The target is the fucose operon FucU protein from Pseudomonadota.

Target sequence: MLRNIDPLLGPELLSVLRAMGHGEDIAIVDRNYPAMSAGPQLIRQDAADGPRVLDAILSVLPLDKGAQTVTRMEVRDKPAEILPVMSDFISVAKAHAPHLEVDSLPPTEFKERASKAVAIVVTGETRVYGNMLIRKGTLPV

Starting antibody Fv, numbered sequentially along each chain: VH: QVQLVQSGAEVKKPGASVKVSCKAFGYTFTNSLIHWVRQAPGQGLEWVGWIVPKSGDTNYAQKFQGRVTMTRDTSISTAYMELSRLRSDDTAVYYCARRSLNDVYFDIWGQGTMVTVSS VL: DIQMTQSPSSVSASVGDRVTIACRASESISLSLNWYQQRPGKAPQLLIYAAKALESGVPSRFSGSGSGTDFTLTINSLQPEDFATYYCQQHKTSRSTFGGGTKLEIK

Co-folded model of the target and the binder:
Amino acid sequence: MLRNIDPLLGPELLSVLRAMGHGEDIAIVDRNYPAMSAGPQLIRQDAADGPRVLDAILSVLPLDKGAQTVTRMEVRDKPAEILPVMSDFISVAKAHAPHLEVDSLPPTEFKERASKAVAIVVTGETRVYGNMLIRKGTLPV
Amino acid sequence: QVQLVQSGAEVKKPGASVKVSCKAFGYTFTNSLIHWVRQAPGQGLEWVGWIVPKSGDTNYAQKFQGRVTMTRDTSISTAYMELSRLRSDDTAVYYCARRSLNDVYFDIWGQGTMVTVSS
Amino acid sequence: DIQMTQSPSSVSASVGDRVTIACRASESISLSLNWYQQRPGKAPQLLIYAAKALESGVPSRFSGSGSGTDFTLTINSLQPEDFATYYCQQHKTSRSTFGGGTKLEIK
């Protein structure tokens, strides 16, 4: 355990978050996401749901500015649909960044962008479409 | 200058229908949703449903299924809510409200339309 | 549907007082709770979203707290313009629901 570090942030996840550069992405995905074949380093957080993992990550990771900083996966062919898991993710993100505009991508485009992320964090989230992309920003100097 | 402007007050008899309009200004109408919320005199807010202007998809509260129809005309940036088989307990102010596609709150509200149902 | 319970239904207070309004959800809604202010004769206006985040232009005397099932809205040092009705709203599901409202009146 570390002072001021969320206990969910294990050594593997902390190492990735610390090493990420400005503008690089990390993905947070549900239990059924095809993470093994996606390409990036796989980090497992099986005991926690997606929004809880997002909260832990955002407690230390600064968000980028501009578009596609926090991006949800759309329901296929229904971009306006906000499922309960998406509402939870959006609320957590806005609690950390009140003026954030959340973006969305169709599933195919989401998976393409996630395949270029530095890591994919697979959570214990059982709700479908429980997937987010997070882009690292900078801290003020 | 972002605003929603609703049609004027209506007085109806029981069994009639009413159609309320909500015209959008200052933003791209098809980039967000329109929700409808009503408020009976001296009472709280009650969600009626939503419409997606781009696709026309709707979702209605169970209480209003079979009596409410939400439509839109994207060429004039206007949403509509029609409530049929009116009862005296449908007397309320009817609001339209905007929700952006990726937001979870209603950021812009219309001024409200009073619908009075009396014999 | 998720039921939202507000308390109290009304409260009397004086300018300068601190007021706390409670909202309880029938099941966990995480942080998916909004607060609206409705002045007499006006449409509701967004005050707080994501349980705690102030909408642009909202004075800092307003604050929100809570998560899960129990939430509060706090108004520090009431001003004359704060006498209104306050509603909580959950948006965890597409079938959004509101609390019954809390009317804040001048003592």
């Amino acid at each position: 355990m570390l002072r001021n570090i969320d206990p969910l942030l294990g050594p593997e996840l902390l190492s990735v978050l610390r090493a990420m550069g400005h503008g690089e992405d990390i993905a947070i995905v549900d239990r059924n996401y095809p993470a093994m074949s996606a390409g990036p380093q796989l980090i497992r957080q099986d005991a926690a749901d997606g929004p809880r993992v997002l909260d832990a990550i955002l407690s230390v990771l600064p968000l980028d500015k501009g578009a596609q900083t926090v991006t949800r996966m759309e329901v296929r062919d229904k971009p306006a649909e906000i499922l309960p898991v998406m509402s939870d993710f959006i609320s957590v993100a806005k609690a950390h960044a009140p003026h954030l505009e959340v973006d969305s991508l169709p599933p195919t485009e989401f998976k393409e962008r996630a395949s270029k992320a530095v890591a994919i964090v697979v959570t214990g989230e059982t709700r479908v479409y429980g997937n987010m992309l997070i882009r690292k920003g900078t801290l003020p100097v | 200058q972002v605003q929603l402007v609703q049609s004027g007050a209506e007085v109806k008899k029981p069994g009639a229908s009413v159609k309320v309009s909500c015209k959008a200004f200052g933003y791209t109408f098809t980039n967000s949703l329109i929700h409808w919320v009503r408020q009976a005199p001296g009472q709280g807010l009650e969600w009626v449903g939503w419409i997606v202007p781009k696709s026309g998809d709707t979702n209605y509260a169970q209480k209003f299924q079979g009596r409410v129809t939400m439509t839109r005309d994207t060429s004039i940036s206007t949403a509509y809510m029609e409530l049929s088989r009116l009862r005296s307990d449908d007397t309320a102010v009817y609001y339209c409200a905007r929700r952006s596609l990726n937001d979870v709150y209603f950021d812009i509200w219309g001024q409200g339309t009073m619908v009075t149902v009396s014999s | 549907d998720i039921q939202m319970t507000q308390s109290p239904s009304s409260v009397s207070a004086s300018v300068g007082d601190r007021v706390t309004i409670a909202c309880r959800a029938s099941e966990s809604i995480s942080l998916s709770l909004n607060w609206y202010q409705q002045r007499p004769g006006k449409a509701p206006q967004l005050l707080i979203y994501a349980a705690k985040a102030l909408e642009s232009g909202v004075p800092s005397r307003f604050s929100g707290s809570g998560s899960g099932t129990d939430f509060t809205l706090t108004i520090n040092s009431l001003q004359p313009e704060d006498f209104a009705t306050y509603y909580c709203q959950q948006h965890k599901t597409s079938r959004s629901t509101f609390g019954g409202g809390t009317k804040l009146e001048i003592k």

The structures and binding effects here are model predictions, so experiments could show something different.

## Candidate 1: VH position 101

With VH Leu101→Lys, the binder is predicted to fall far short of the starting design, our first incumbent. The leucine, in CDR-H3, rests against target Ala80, whereas the lysine variant cannot be placed reliably on the target. A charged group is probably a poor partner for alanine's methyl group.

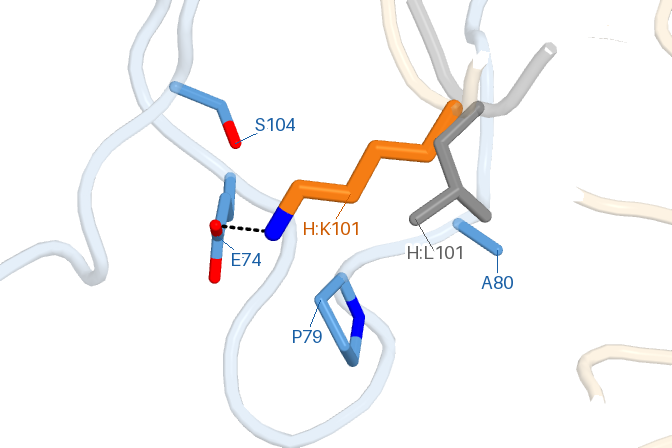
VH Leu101→Lys near target Pro79 and Ala80, with the old side chain gray, the new one orange and target residues blue. Throughout, dashed lines are the polar contacts of just the one model drawn; the text follows the consensus of the predictions, so the two can differ.

## Candidate 2: VL positions 53 and 94

If VL Ala53→Ser + VL Ser94→Thr is made, binding is expected to be much worse. VL Ala53 in CDR-L2 touches target Pro98, while VL Ser94 in CDR-L3 has no lasting contact. The variant has no dependable binding mode. A hydroxyl may be unwelcome against the proline ring, but the mutations cannot be separated.

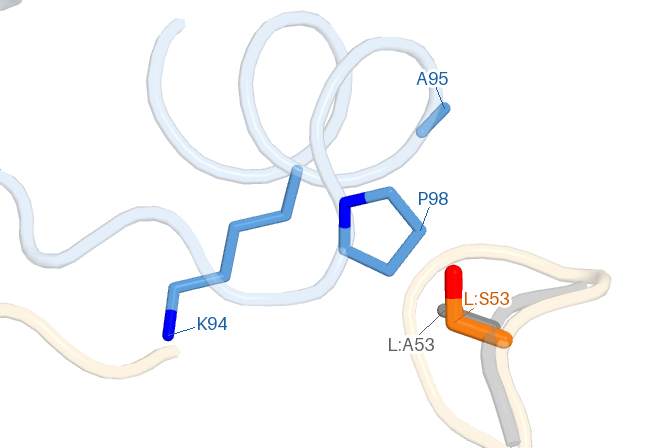
VL Ala53→Ser with target Lys94, Ala95 and Pro98.

## Candidate 3: VH position 101

Put simply, VH Leu101→Glu makes the modelled binder stick far less tightly. The leucine that meets target Ala80 is gone, and no convincing complex emerges. Since both charges fare badly, this spot likely needs nonpolar character.

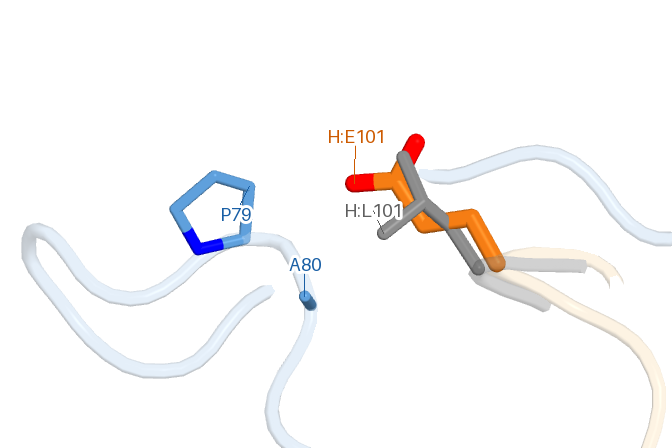
VH Leu101→Glu beside target Pro79 and Ala80.

## Candidate 4: VL position 32

Basically, VL Ser32→Val pushes predicted binding sharply upward, and this becomes the incumbent. The CDR-L1 serine hydrogen-bonds to Ser87 and Ser91 on a target helix; valine instead packs against target Ser87.

Nearby, VL Ser30 gains a hydrogen bond to target Asp88. VL Lys92 gains a salt bridge to that aspartate and a backbone hydrogen bond to target Ser87, while VH Val104 loses contact with target Ile90. Valine may seat the VL loops better on the helix, more than repaying the lost hydrogen bonds.

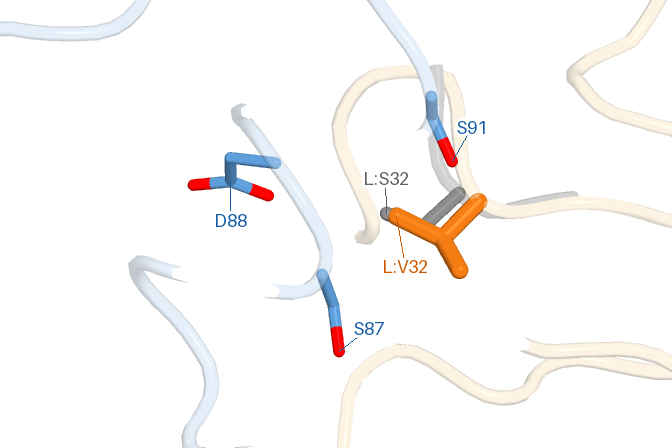
VL Ser32→Val with target Ser87, Asp88 and Ser91.

## Candidate 5: VH position 33 and VL position 31

The VH Leu33→Ala + VL Leu31→Tyr variant loses a great deal of predicted affinity. In the incumbent, VH Leu33 in CDR-H1 touches target Ala80, and VL Leu31 in CDR-L1 lies against target Ser91 and Val92. The variant's placement is uncertain. Shrinking one leucine could leave a gap, and enlarging the other could crowd the helix.

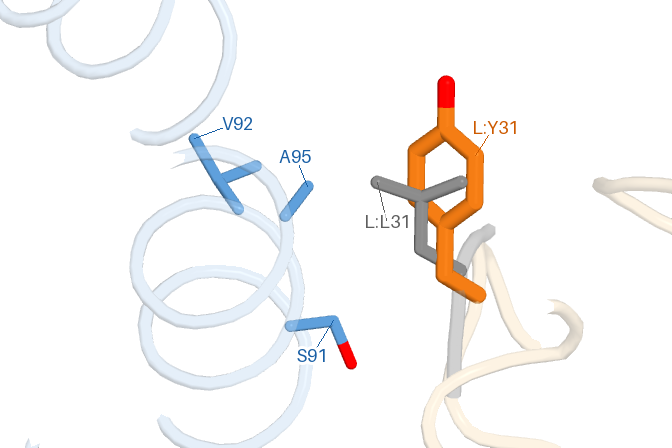
VL Leu31→Tyr with target Ser91, Val92 and Ala95.

## Candidate 6: VH position 101 and VL position 31

With VH Leu101→Val + VL Leu31→Tyr, the binder is predicted to underperform the incumbent badly. Like the leucines they replace, valine touches target Ala80 and tyrosine touches target Ser91 and Val92. The contacts therefore do not explain the drop.

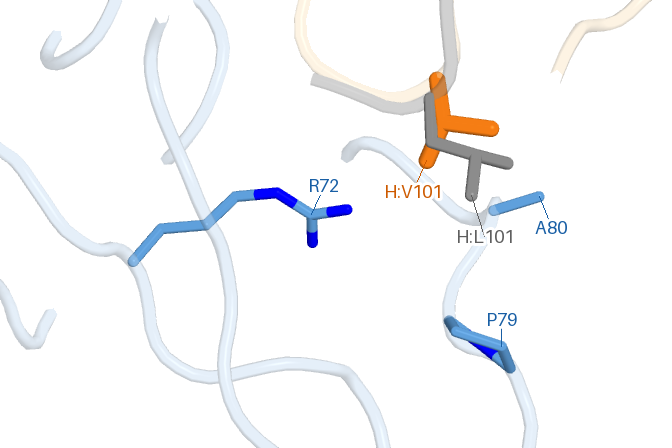
VH Leu101→Val near target Arg72, Pro79 and Ala80.

## Candidate 7: VL positions 30 and 52

If VL Ser30→Thr + VL Lys52→Arg is made, the binder is expected to bind better, and both mutations join the incumbent. In CDR-L1, threonine keeps serine's hydrogen bond to target Asp88 and adds packing against it. In CDR-L2, arginine only grazes target Ala95, where lysine made closer contact. Threonine's extra methyl is a plausible contributor, though neither mutation is tested alone.

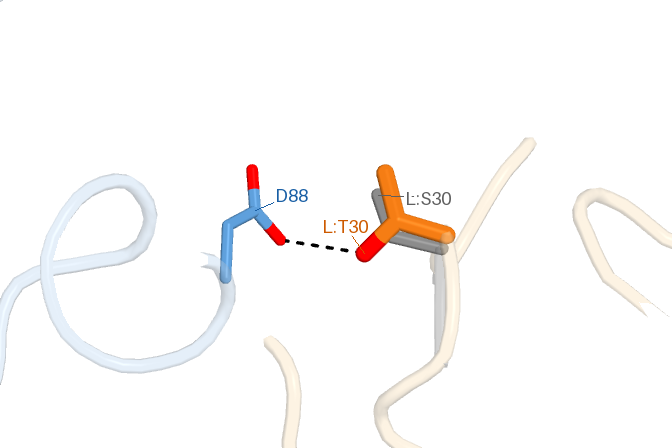
VL Ser30→Thr beside target Asp88.

## Candidate 8: VH position 102

Put simply, VH Asn102→Arg greatly loosens the predicted grip. This CDR-H3 asparagine hydrogen-bonds to target Arg72 and the backbone of target Val102, and nestles against target Val102 and Asp103. Arginine yields no trustworthy pose. It is probably too long for the space, and would bring positive charge toward target Arg72.

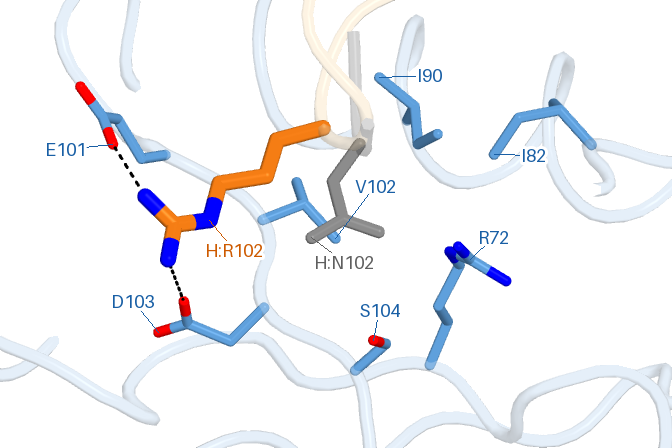
VH Asn102→Arg among target Arg72, Val102 and Asp103.

## Candidate 9: VH position 105

Basically, VH Tyr105→Glu drives computed binding steeply downward. The CDR-H3 tyrosine both hydrogen-bonds to target Lys94 and packs against it. Glutamate offers a salt bridge instead, and VL His91 loses its backbone hydrogen bond to target Ser87. With VH Asp103 already pairing with that lysine, a second acid apparently cannot replace the ring.

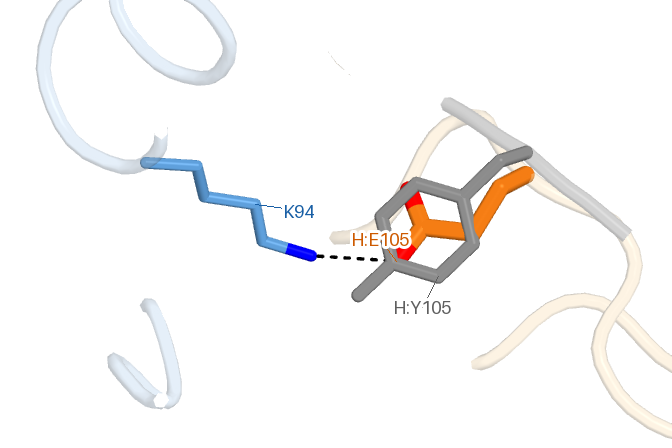
VH Tyr105→Glu beside target Lys94.

## Candidate 10: VL position 92

The VL Lys92→Thr variant suffers a large loss of predicted affinity. At this CDR-L3 position, threonine retains the contact with target Pro84 and the backbone hydrogen bond to target Ser87, but gives up the salt bridge and packing with target Asp88. VL Leu31 also loses target Val92, and VL Ala53 loses target Pro98.

In exchange, a positive charge near target Arg127 disappears, VL Thr93 meets target Pro84, and VL Ser94 forms a backbone hydrogen bond with target Ile82. The losses seem to outweigh these gains.

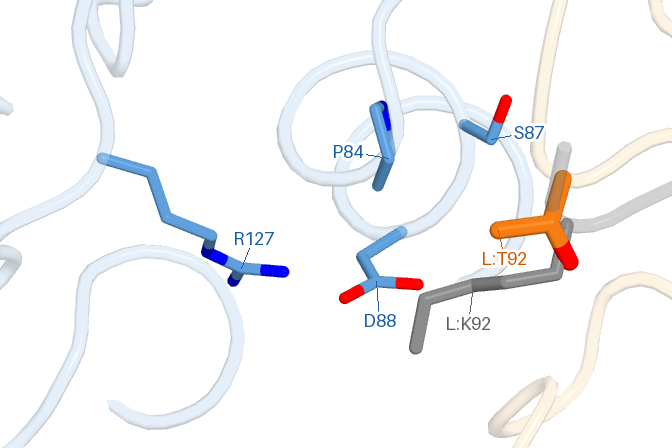
VL Lys92→Thr with target Pro84, Ser87, Asp88 and Arg127.

## Candidate 11: VH position 33

With VH Leu33→Ile, the binder is predicted to perform about like the incumbent, so leucine stays. Both side chains only brush target Ala80, which probably leaves little for a change in branching to affect.

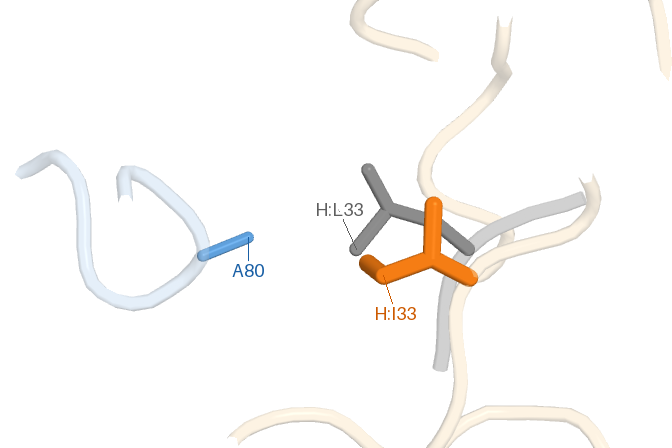
VH Leu33→Ile near target Ala80.

## Candidate 12: VL position 95

If VL Arg95→Pro is made, the binder is expected to bind about equally well, and arginine is retained. Neither residue holds a contact with the target from this CDR-L3 position. VH Val104 regains its packing with target Ile90, without evident benefit.

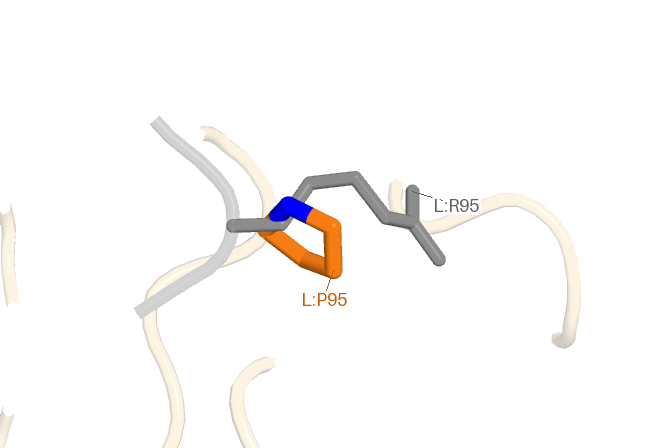
VL Arg95→Pro, with no target residue close enough to draw.

## Candidate 13: VH position 33 and VL position 31

Put simply, VH Leu33→Tyr + VL Leu31→Tyr makes the modelled binder stick much less tightly. The VH tyrosine turns a glancing contact with target Ala80 into packing and a hydrogen bond to its backbone. The VL tyrosine reaches target Ser91, Val92 and Ala95, where leucine now meets only Val92, and VL Val32 picks up target Ser91.

These added contacts do not account for the loss. Every candidate carrying VL Tyr31 fares far worse, which makes it suspect, but it always comes with another mutation.

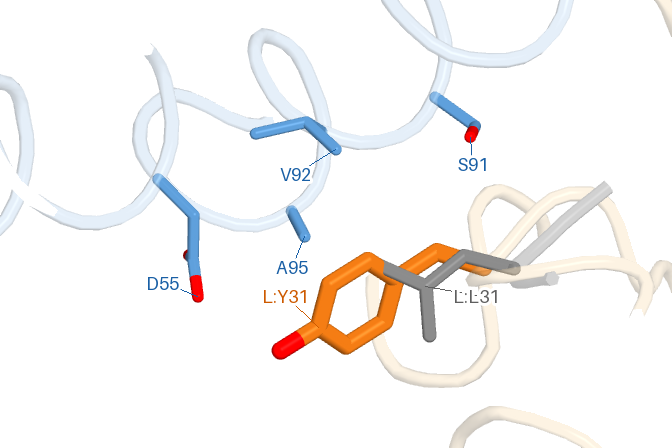
VL Leu31→Tyr with target Asp55, Ser91, Val92 and Ala95.

## Candidate 14: VH position 100

Basically, VH Ser100→Lys pushes predicted binding upward, and the mutation enters the incumbent. The CDR-H3 serine has no consistent partner, whereas lysine reaches target Glu101 and forms a salt bridge. Unlike lysine at neighbouring VH position 101, it likely adds a charge pair without sacrificing a nonpolar contact.

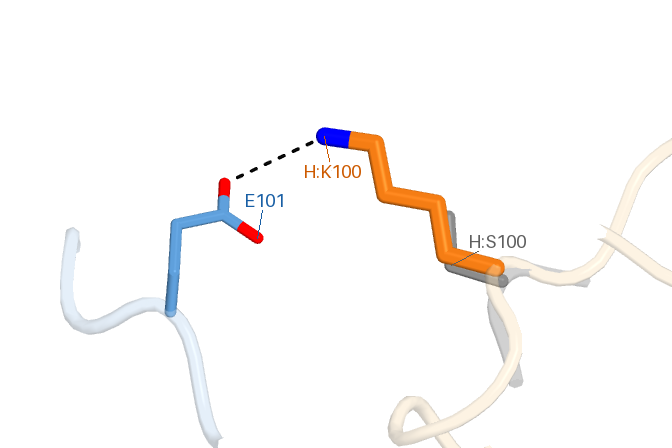
VH Ser100→Lys beside target Glu101.

## Candidate 15: VH position 102 and VL position 31

The VH Asn102→Asp + VL Leu31→Asn variant loses predicted affinity heavily. No reliable complex is obtained. Aspartate lacks the amide donor that probably bonds to the backbone of target Val102, even if its charge could suit target Arg72. The VL asparagine, meanwhile, removes a hydrophobic partner for target Val92. Either or both could be responsible.

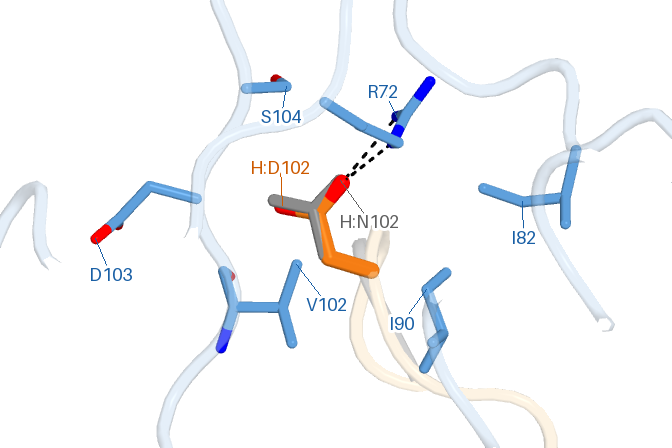
VH Asn102→Asp among target Arg72, Val102 and Asp103.

## Candidate 16: VL position 94

With VL Ser94→Asp, the binder roughly matches the incumbent in predicted binding, so serine stays. The serine has no regular target contact. Aspartate sits near the like-charged target Glu81 at no clear cost, perhaps because solvent screens the repulsion.

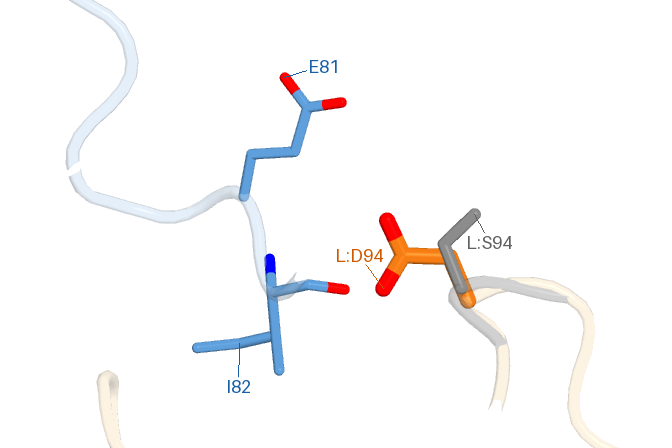
VL Ser94→Asp near target Glu81 and Ile82.

## The overall best and what the target wants

Candidate 14 is the overall best, with far better predicted binding than the start. It carries VH Ser100→Lys + VL Ser30→Thr + VL Ser32→Val + VL Lys52→Arg.

Final sequence: VH: QVQLVQSGAEVKKPGASVKVSCKAFGYTFTNSLIHWVRQAPGQGLEWVGWIVPKSGDTNYAQKFQGRVTMTRDTSISTAYMELSRLRSDDTAVYYCARRKLNDVYFDIWGQGTMVTVSS VL: DIQMTQSPSSVSASVGDRVTIACRASESITLVLNWYQQRPGKAPQLLIYAARALESGVPSRFSGSGSGTDFTLTINSLQPEDFATYYCQQHKTSRSTFGGGTKLEIK

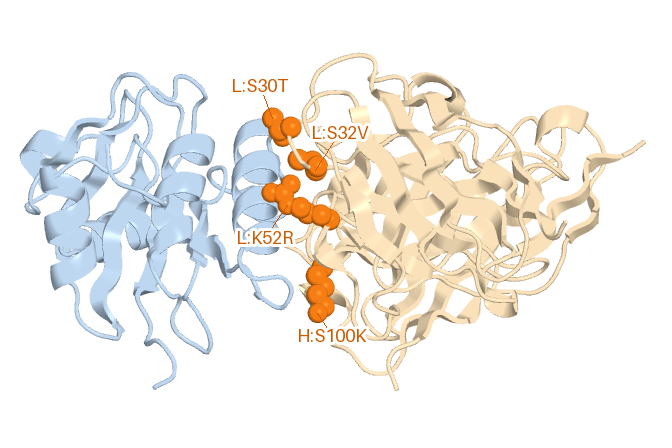
The final complex, with the target pale blue, the binder pale orange and side chains that differ from the start as orange spheres.

Along the target helix, the predictions favor a compact nonpolar valine at VL 32 against target Ser87, with VL Thr30 and VL Lys92 engaging target Asp88. They favor keeping VL Leu31 against target Val92 and VL Ala53 against target Pro98, though that evidence comes only from paired mutations.

In CDR-H3, they favor a positive charge at VH 100 for target Glu101, leucine at VH 101 for target Ala80, a small amide at VH 102 for target Arg72 and Val102, and tyrosine at VH 105 for target Lys94. VL positions 94 and 95, and a conservative swap at VH 33, appear forgiving.

The predictions argue against charge at VH 101, arginine at VH 102, trading the VH 105 ring for an acid, and probably bulk at VL 31. A new charge looks most useful where it reaches an opposite charge and leaves existing packing intact.